User: The target is an HTH-type transcriptional regulator from unclassified Candidatus Omnitrophota, possibly just one domain: MHSNLERAQYKFIESIGKLAGSFGVNESIAQLYAVLYLSDKPLSLDDLVERLKASKGNISLLIRELEKWGAVKNVWVKGSRKDYYEANQDIKKVVANKIRSGAQKRLGQVSDMIGEFKELIRTTDGEMTEEDRRIVKAYNEKLKKIEDMKGLASKALSLAEKLF

The starting nanobody is: QVQLQESGGGLVQAGGSLRLSCAASGRTDSIYAMGWFRQAPGKEREFVAAINWIGGSTNYADSVKGRFTISRDNAKNTVYLQMNSLKPEDTAVYYCAARTSPGDREAYDYWGQGTQVTVSS

Modelled complex:
């Protein structure tokens, strides 16, 4: 591989990791997928360790997650006892599946947060002053807005699933 | 801490079929891949087929490709080997095996007790 092309690939992989991190996706897993996606041949764990300068233990954990996502698959190479991997080239599907699962997880976390807060408010209701009651009313109004936003996000996610 | 139990072996005529099952129990969440191996009298144990637990990738020995099919049922923690067009050369004890780590496709950690398959001519 030409050295300028190799430098370009490294820079791209680094950039993909940083971009994924800005969306809350693990940088290393995004870089691992990118290395495999750009490769013209299957890569072993040892190849990935060398390319990413990461421990074999870390690479093993990340590859299991990518297989779980359907983002990579294990293949066998004749004459080698090593496991090799290829990226799923349907990047639209891989990215869409990951975005969907992340959004669903975040919506669940929002629901949990709202439920916990409502319970805390309910357990303090018995001996509240007039000022306390005014504060609780304001809190409930703010929670309603958050619940409405969650509902809208859930509907948008459902519509997006129909398009892909 | 994975336990494997094979079943489905027996006597069959050449050209016939058998289906082997391997039920996994214990820490099945740790399984990366499962496979079938066989050992004929006086010979070394040899690879037959393997399947990745999550991704479902399958691989076969050349001697069985096209005749044997490995599959899985994750809900039952069970792997199957459908053996068609059986030959006397397929006579062996068949072992189920599981490995818990990617990297070395020959590094199987857990083994069943084996089930006898005998193919008569």
């Amino acid at each position: 591989m030409h050295s300028n092309l190799e430098r370009a690939q490294y820079k791209f992989i680094e950039s993909i990791g940083k971009l994924a991190g800005s969306f809350g996706v693990n940088e290393s897993i995004a870089q691992l997928y990118a290395v495999l996606y750009l490769s013209d041949k299957p890569l072993s764990l040892d190849d990935l360790v060398e390319r990413l300068k990461a421990s074999k233990g870390n690479i093993s954990l990340l590859i299991r997650e990518l297989e779980k996502w359907g983002a990579v698959k294990n293949v066998w190479v004749k004459g080698s006892r090593k496991d090799y991997y290829e990226a799923n080239q349907d990047i639209k599907k891989v990215v869409a599946n990951k975005i969907r699962s992340g959004a669903q997880k975040r919506l669940g976390q929002v629901s949990d947060m709202i439920g916990e807060f409502k319970e805390l408010i309910r357990t303090t209701d018995g001996e509240m002053t007039e000022e306390d009651r005014r504060i609780v009313k304001a809190y409930n109004e703010k929670l309603k807005k958050i619940e409405d936003m969650k509902g809208l996000a859930s509907k948008a996610l459902s519509l997006a699933e129909k398009l892909f | 801490q994975v336990q494997l139990q094979e079943s489905g072996g027996g006597l069959v005529q050449a050209g016939g079929s058998l289906r082997l099952s391997c039920a996994a129990s214990g820490r099945t969440d740790s399984i990366y891949a499962m496979g079938w191996f066989r050992q004929a009298p006086g010979k070394e144990r040899e690879f037959v087929a393997a399947i990745n637990w999550i991704g479902g990738s399958t691989n076969y020995a050349d001697s069985v490709k096209g005749r044997f099919t490995i599959s899985r049922d994750n809900a039952k923690n069970t792997v199957y080997l459908q053996m068609n067009s059986l030959k006397p050369e397929d006579t062996a004890v068949y072992y189920c095996a599981a490995r818990t780590s990617p990297g070395d496709r020959e590094a199987y950690d857990y083994w069943g007790q084996g089930t006898q398959v005998t193919v008569s001519s």

Where do they meet?

Model: The site spans the target's helical residues Leu45, Ser60, Arg64, Glu67 and Lys68, strand residues including Asn74 and Tyr85, and loop residues including Trp76, Arg81 and Asp83. Numbering is sequential along each chain rather than by an antibody scheme. All structures here are computed, and each effect comes from comparing predicted interfaces, with nothing measured.

User: What does the first round's edit, Asp104→Tyr in the nanobody's CDR3, do?

Model: It is expected to give a weaker binder. Asp104 lies against the target's Arg81 and forms a salt bridge with it, which neutral tyrosine cannot do. That may be the cost, though the variant's placement is too uncertain to show new contacts.

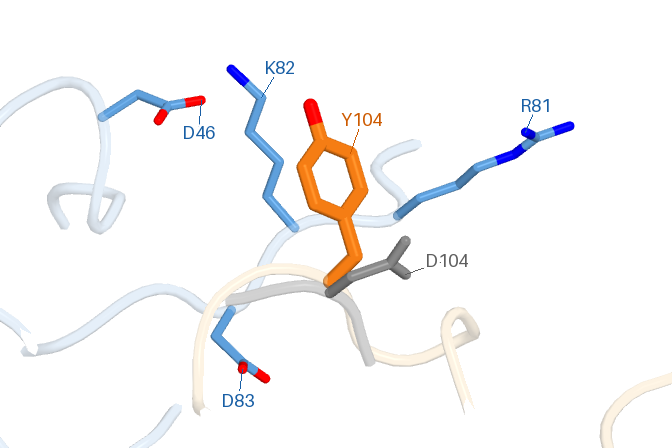
Asp104→Tyr near the target's Arg81 and Asp83, with the old side chain gray, the new one orange and target residues blue. Here and below, any dashes link polar atoms that lie close in one sampled model; the discussion ignores those that don't recur across predictions.

User: What about Tyr32→Phe in CDR1?

Model: The prediction is a much weaker binder. Tyr32 rests against the target's Arg64 and Glu67 and hydrogen bonds to Glu67 and Tyr85. Phenylalanine keeps the ring but lacks the hydroxyl, and the complex no longer models reliably, suggesting that those hydrogen bonds matter.

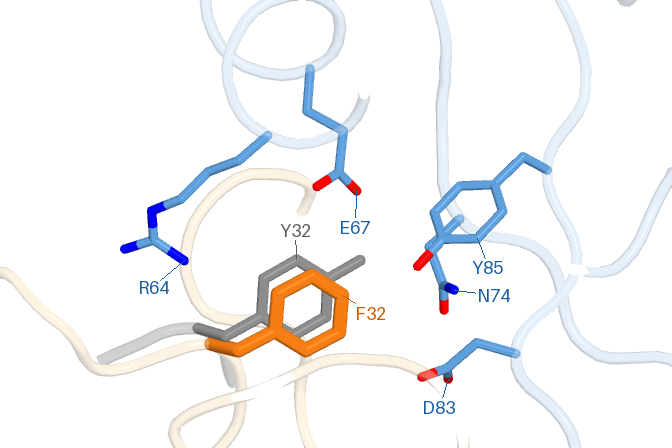
Tyr32→Phe beside the target's Arg64, Glu67 and Tyr85.

User: And Tyr32→Arg?

Model: This too is expected to bind far more weakly, with no dependable binding geometry. Arginine could in principle pair with the target's Glu67, but it gives up the ring and brings positive charge near the target's Arg64.

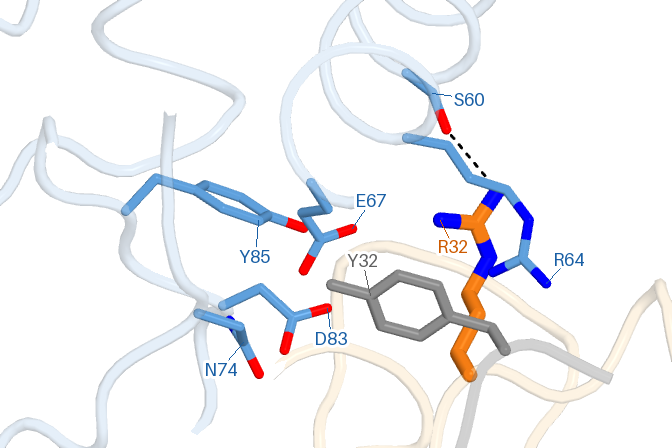
Tyr32→Arg among the target's Ser60, Arg64, Glu67 and Tyr85.

User: How does Glu106→Thr in CDR3 fare?

Model: It is expected to be a stronger binder and becomes the best design so far. Glu106 has a salt bridge to the target's Arg81, while threonine keeps the contact without the charge. The nanobody's Arg105 gains contact with the target's Lys82, and its Asn52 stops nestling against the target's Asn74. These shifts do not clearly explain the gain, but this salt bridge appears dispensable.

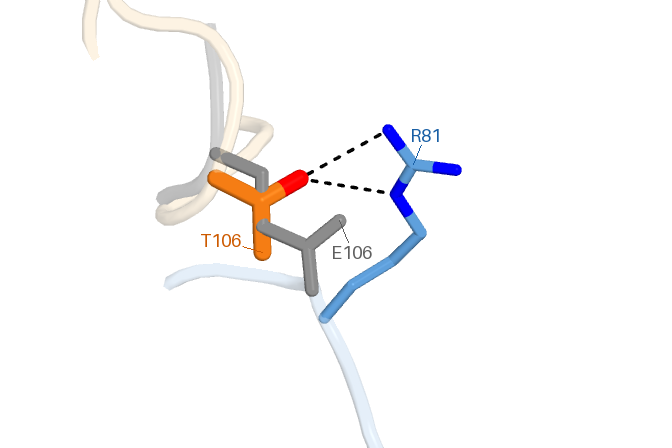
Glu106→Thr next to the target's Arg81.

User: With Thr106 carried forward, what does Tyr32→Asn do?

Model: A much weaker binder is expected, and its position on the target is uncertain. Asparagine can hydrogen bond, but is probably too short to reach the target's Glu67 and Tyr85 as tyrosine does. Together, the substitutions here suggest a need for both ring and hydroxyl.

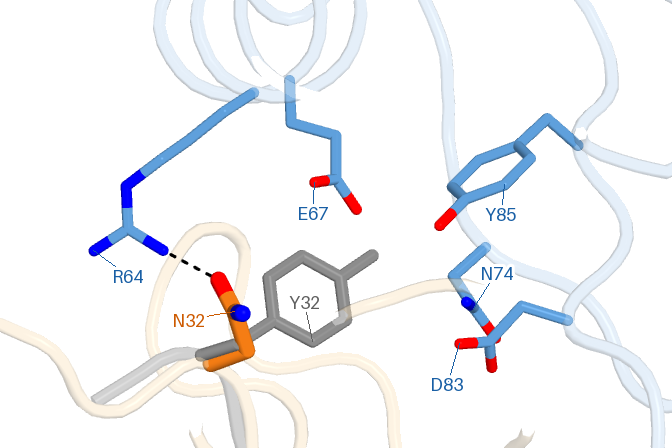
Tyr32→Asn with the target's Arg64, Glu67 and Tyr85.

User: What happens with Gly55→Asp in CDR2?

Model: Predicted binding is stronger, making this the best design so far. Gly55 only grazes the target's Glu67. Aspartate sits against Glu67 and Lys73 and hydrogen bonds to the backbone of the target's Asn74. Those additions seem to outweigh having a negative charge close to Glu67, perhaps helped by the positive Lys73.

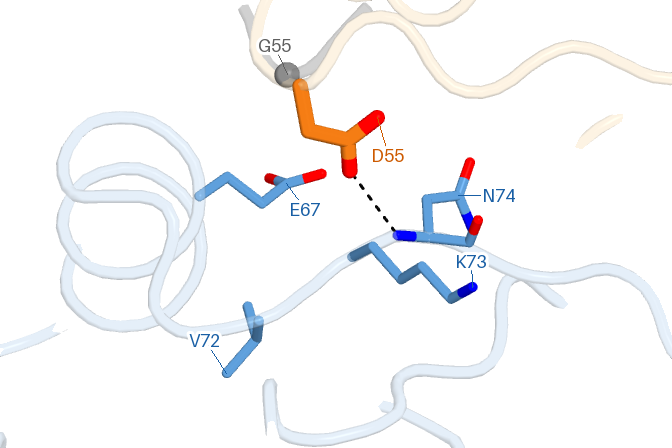
Gly55→Asp near the target's Glu67, Lys73 and Asn74.

User: On the design with Asp55 and Thr106, what about Ser57→Thr, also in CDR2?

Model: Binding is expected to stay about the same, so Ser57 remains. Both residues carry a hydroxyl and both hydrogen bond to the backbone of the target's Asn74. The extra methyl group adds no evident contact.

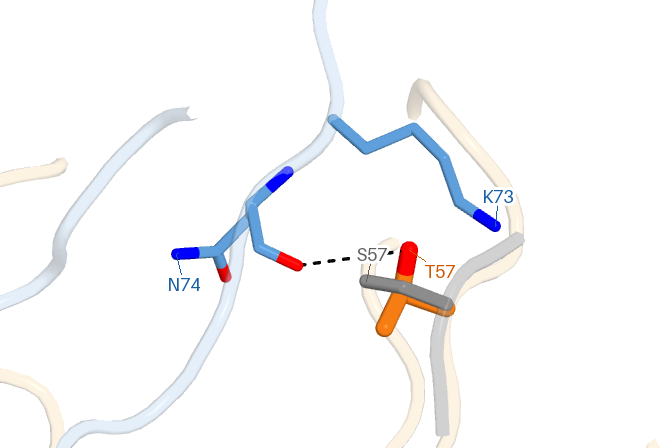
Ser57→Thr alongside the target's Lys73 and Asn74.

User: And Gly103→Ala in CDR3?

Model: That is expected to make a far weaker binder. Gly103 uses its backbone to hydrogen bond with both the backbone and the side chain of the target's Asp83. The alanine variant cannot be placed with confidence. Even a methyl group may crowd this close approach or disfavor the loop shape that glycine allows.

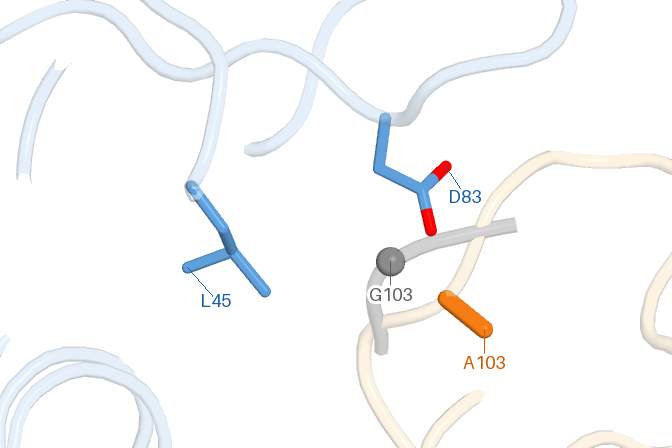
Gly103→Ala by the target's Leu45 and Asp83.

User: What does Asp55→Val do?

Model: It comes out as a much weaker predicted binder. Valine still meets the target's Glu67, but loses the Lys73 contact and the bond to the Asn74 backbone. The nanobody's Asn52 and Ser57 also lose their hydrogen bonds to Asn74, although its Asp104 settles against the target's Arg81. A branched, nonpolar group seems to disturb this polar network.

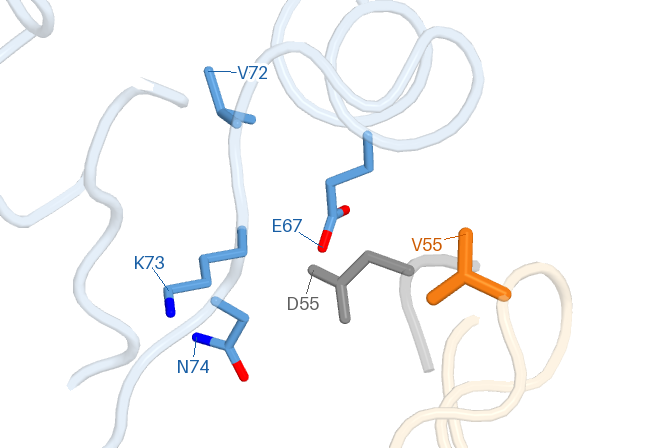
Asp55→Val facing the target's Glu67, Lys73 and Asn74.

User: How about Arg105→Ile in CDR3?

Model: No real change in binding is expected, and Arg105 stays. Isoleucine keeps the contacts with the target's Trp76 and Arg81, including the backbone-to-backbone hydrogen bond with Arg81. It trades contact with Lys82 for Asp83 and drops arginine's bond to the Ser80 backbone. Elsewhere, the nanobody's Asn52 and Ser57 gain packing with the target's Asn74 and Lys73 respectively, while its Phe47 leaves Trp76. Backbone bonding and bulk appear to matter more here than charge.

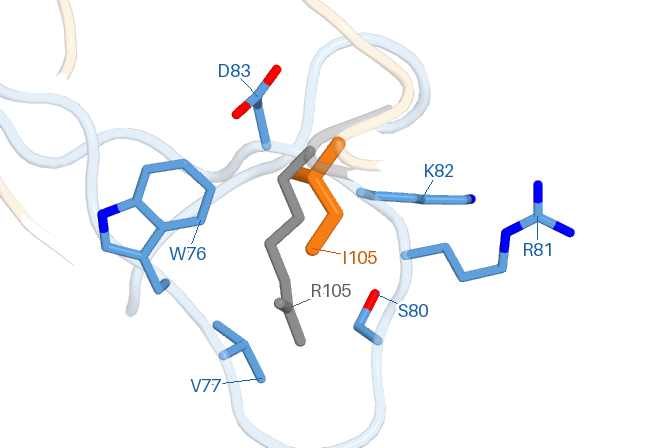
Arg105→Ile amid the target's Trp76, Ser80, Arg81, Lys82 and Asp83.

User: What comes of Asn59→Ile in CDR2?

Model: The expected result is a weaker binder. Isoleucine touches the target's Trp76, as asparagine does, but the nanobody's Phe47 and Ala50 both lose contact with that ring. A greasy side chain might seem suited to tryptophan, yet its branched shape may push the ring away from these neighbors.

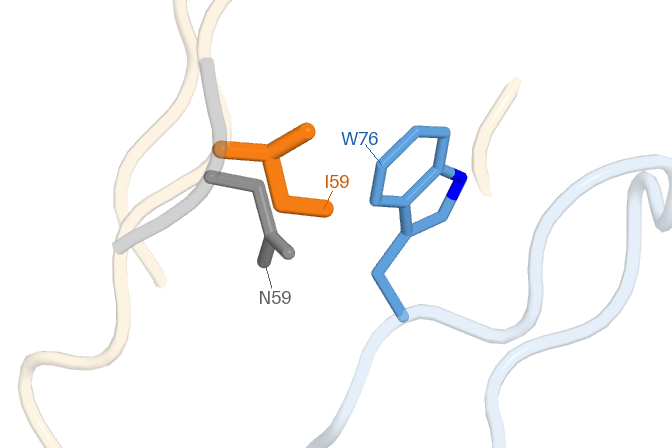
Asn59→Ile against the target's Trp76.

User: And Gly103→Asp?

Model: Much weaker binding is predicted, with no trustworthy arrangement of the complex. Aspartate puts a negative charge where glycine bonds to the target's Asp83. Since neutral alanine also fares badly, the simpler inference is that this position tolerates side chains poorly, with repulsion a possible extra burden.

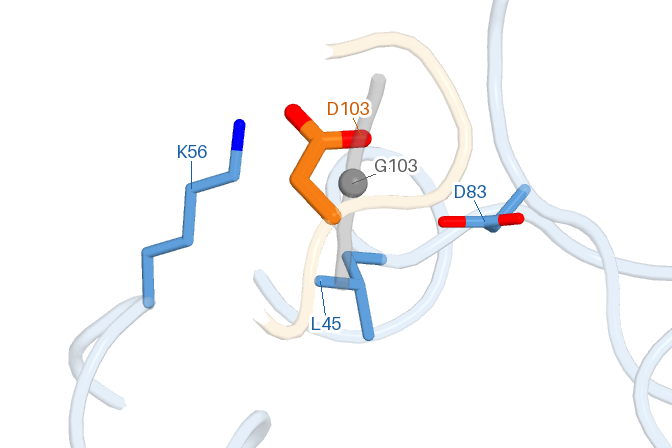
Gly103→Asp laid onto the earlier design's pose, near the target's Leu45, Lys56 and Asp83.

User: What about Asp55→Ser?

Model: This variant is expected to be a weaker binder. Serine only brushes the target's Glu67, without aspartate's Lys73 contact or bond to the Asn74 backbone, and the nanobody's Asn52 loses its hydrogen bond to Asn74. Polarity alone seems insufficient: aspartate's reach and carboxylate probably both help.

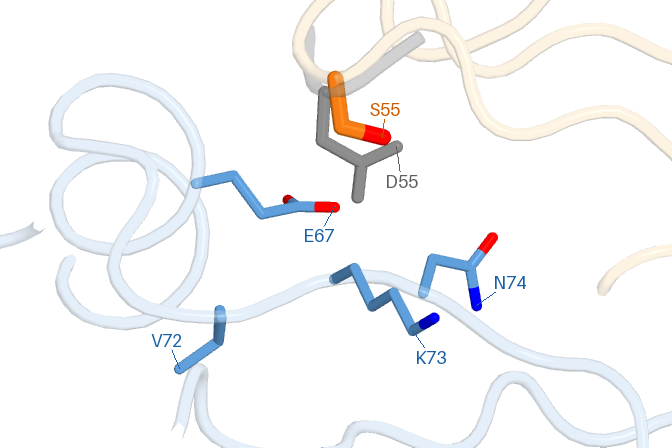
Asp55→Ser close to the target's Glu67, Lys73 and Asn74.

User: How does Asp104→Thr turn out?

Model: It is expected to be a far weaker binder, and where it would sit is unclear. Like tyrosine, threonine cannot keep the salt bridge to the target's Arg81. The larger penalty might reflect the nanobody's Glu106 now being gone, though the different replacement could equally explain it.

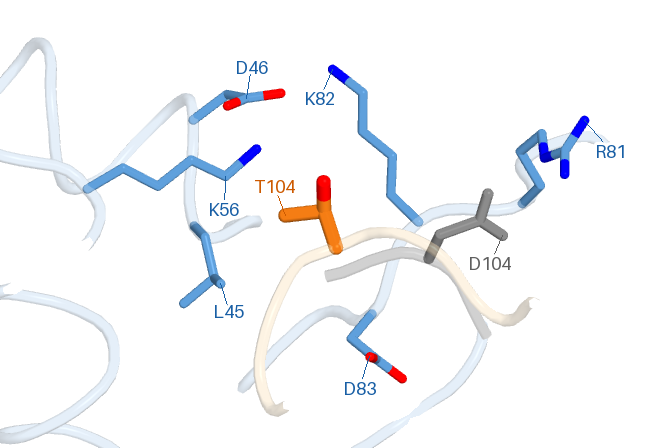
Asp104→Thr laid onto the earlier design's pose, near the target's Asp46, Arg81 and Lys82.

User: And Arg105→Pro?

Model: A much weaker binder is expected here too, with no reliable model of the complex. Proline lacks a backbone NH and restricts the loop's shape, so it probably disrupts the backbone pairing with the target's Arg81 that both arginine and isoleucine preserve.

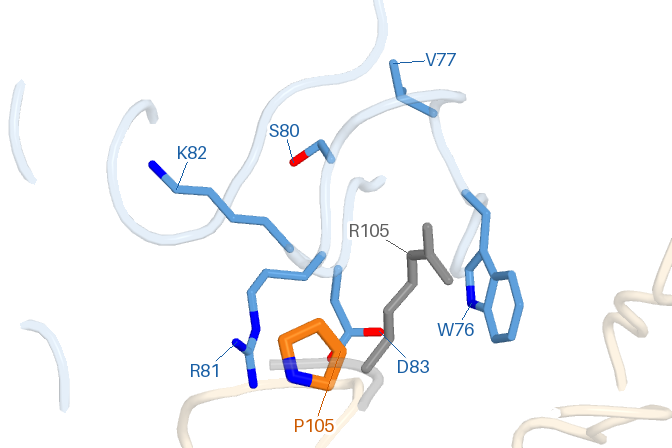
Arg105→Pro laid onto the earlier design's pose, beside the target's Trp76, Ser80 and Arg81.

User: Which design is best overall?

Model: The one carrying Gly55→Asp and Glu106→Thr. It is expected to be a much stronger binder than the start, though its predicted interface is only moderately confident. In this model, Thr106 also hydrogen bonds to the target's Arg81.

Its sequence is: QVQLQESGGGLVQAGGSLRLSCAASGRTDSIYAMGWFRQAPGKEREFVAAINWIDGSTNYADSVKGRFTISRDNAKNTVYLQMNSLKPEDTAVYYCAARTSPGDRTAYDYWGQGTQVTVSS

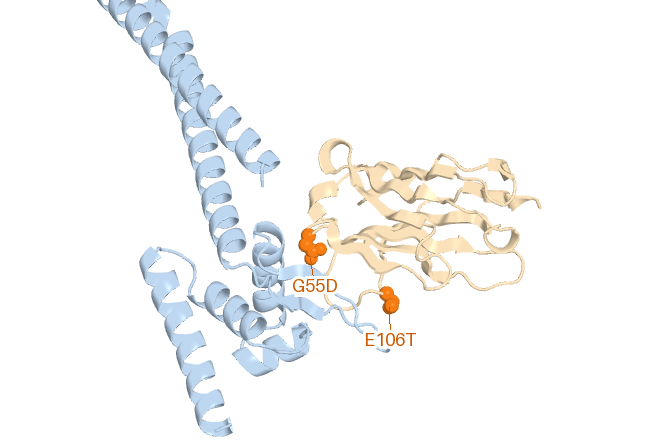
The whole final complex, with the target pale blue, the nanobody pale orange and the changed side chains, Asp55 and Thr106, as orange spheres.

User: So what does this target want from a binder?

Model: The predictions favor tyrosine at nanobody position 32, with its ring against the target's Arg64 and its hydroxyl bonding to Glu67 and Tyr85. In CDR2, they favor aspartate at 55 and a small hydroxyl residue at 57, both reaching the backbone of the target's Asn74. Asparagine at 59 leaves the nanobody's Phe47 and Ala50 in contact with the target's Trp76.

In CDR3, they favor glycine at 103 against the target's Asp83, aspartate at 104 for the salt bridge to Arg81, and threonine over glutamate at 106. Position 105 accepts arginine or isoleucine, both offering bulk and backbone pairing with Arg81.

They argue against replacing Tyr32, adding a side chain at 103, removing the charge at 104, and placing proline at 105, valine or serine at 55, or isoleucine at 59.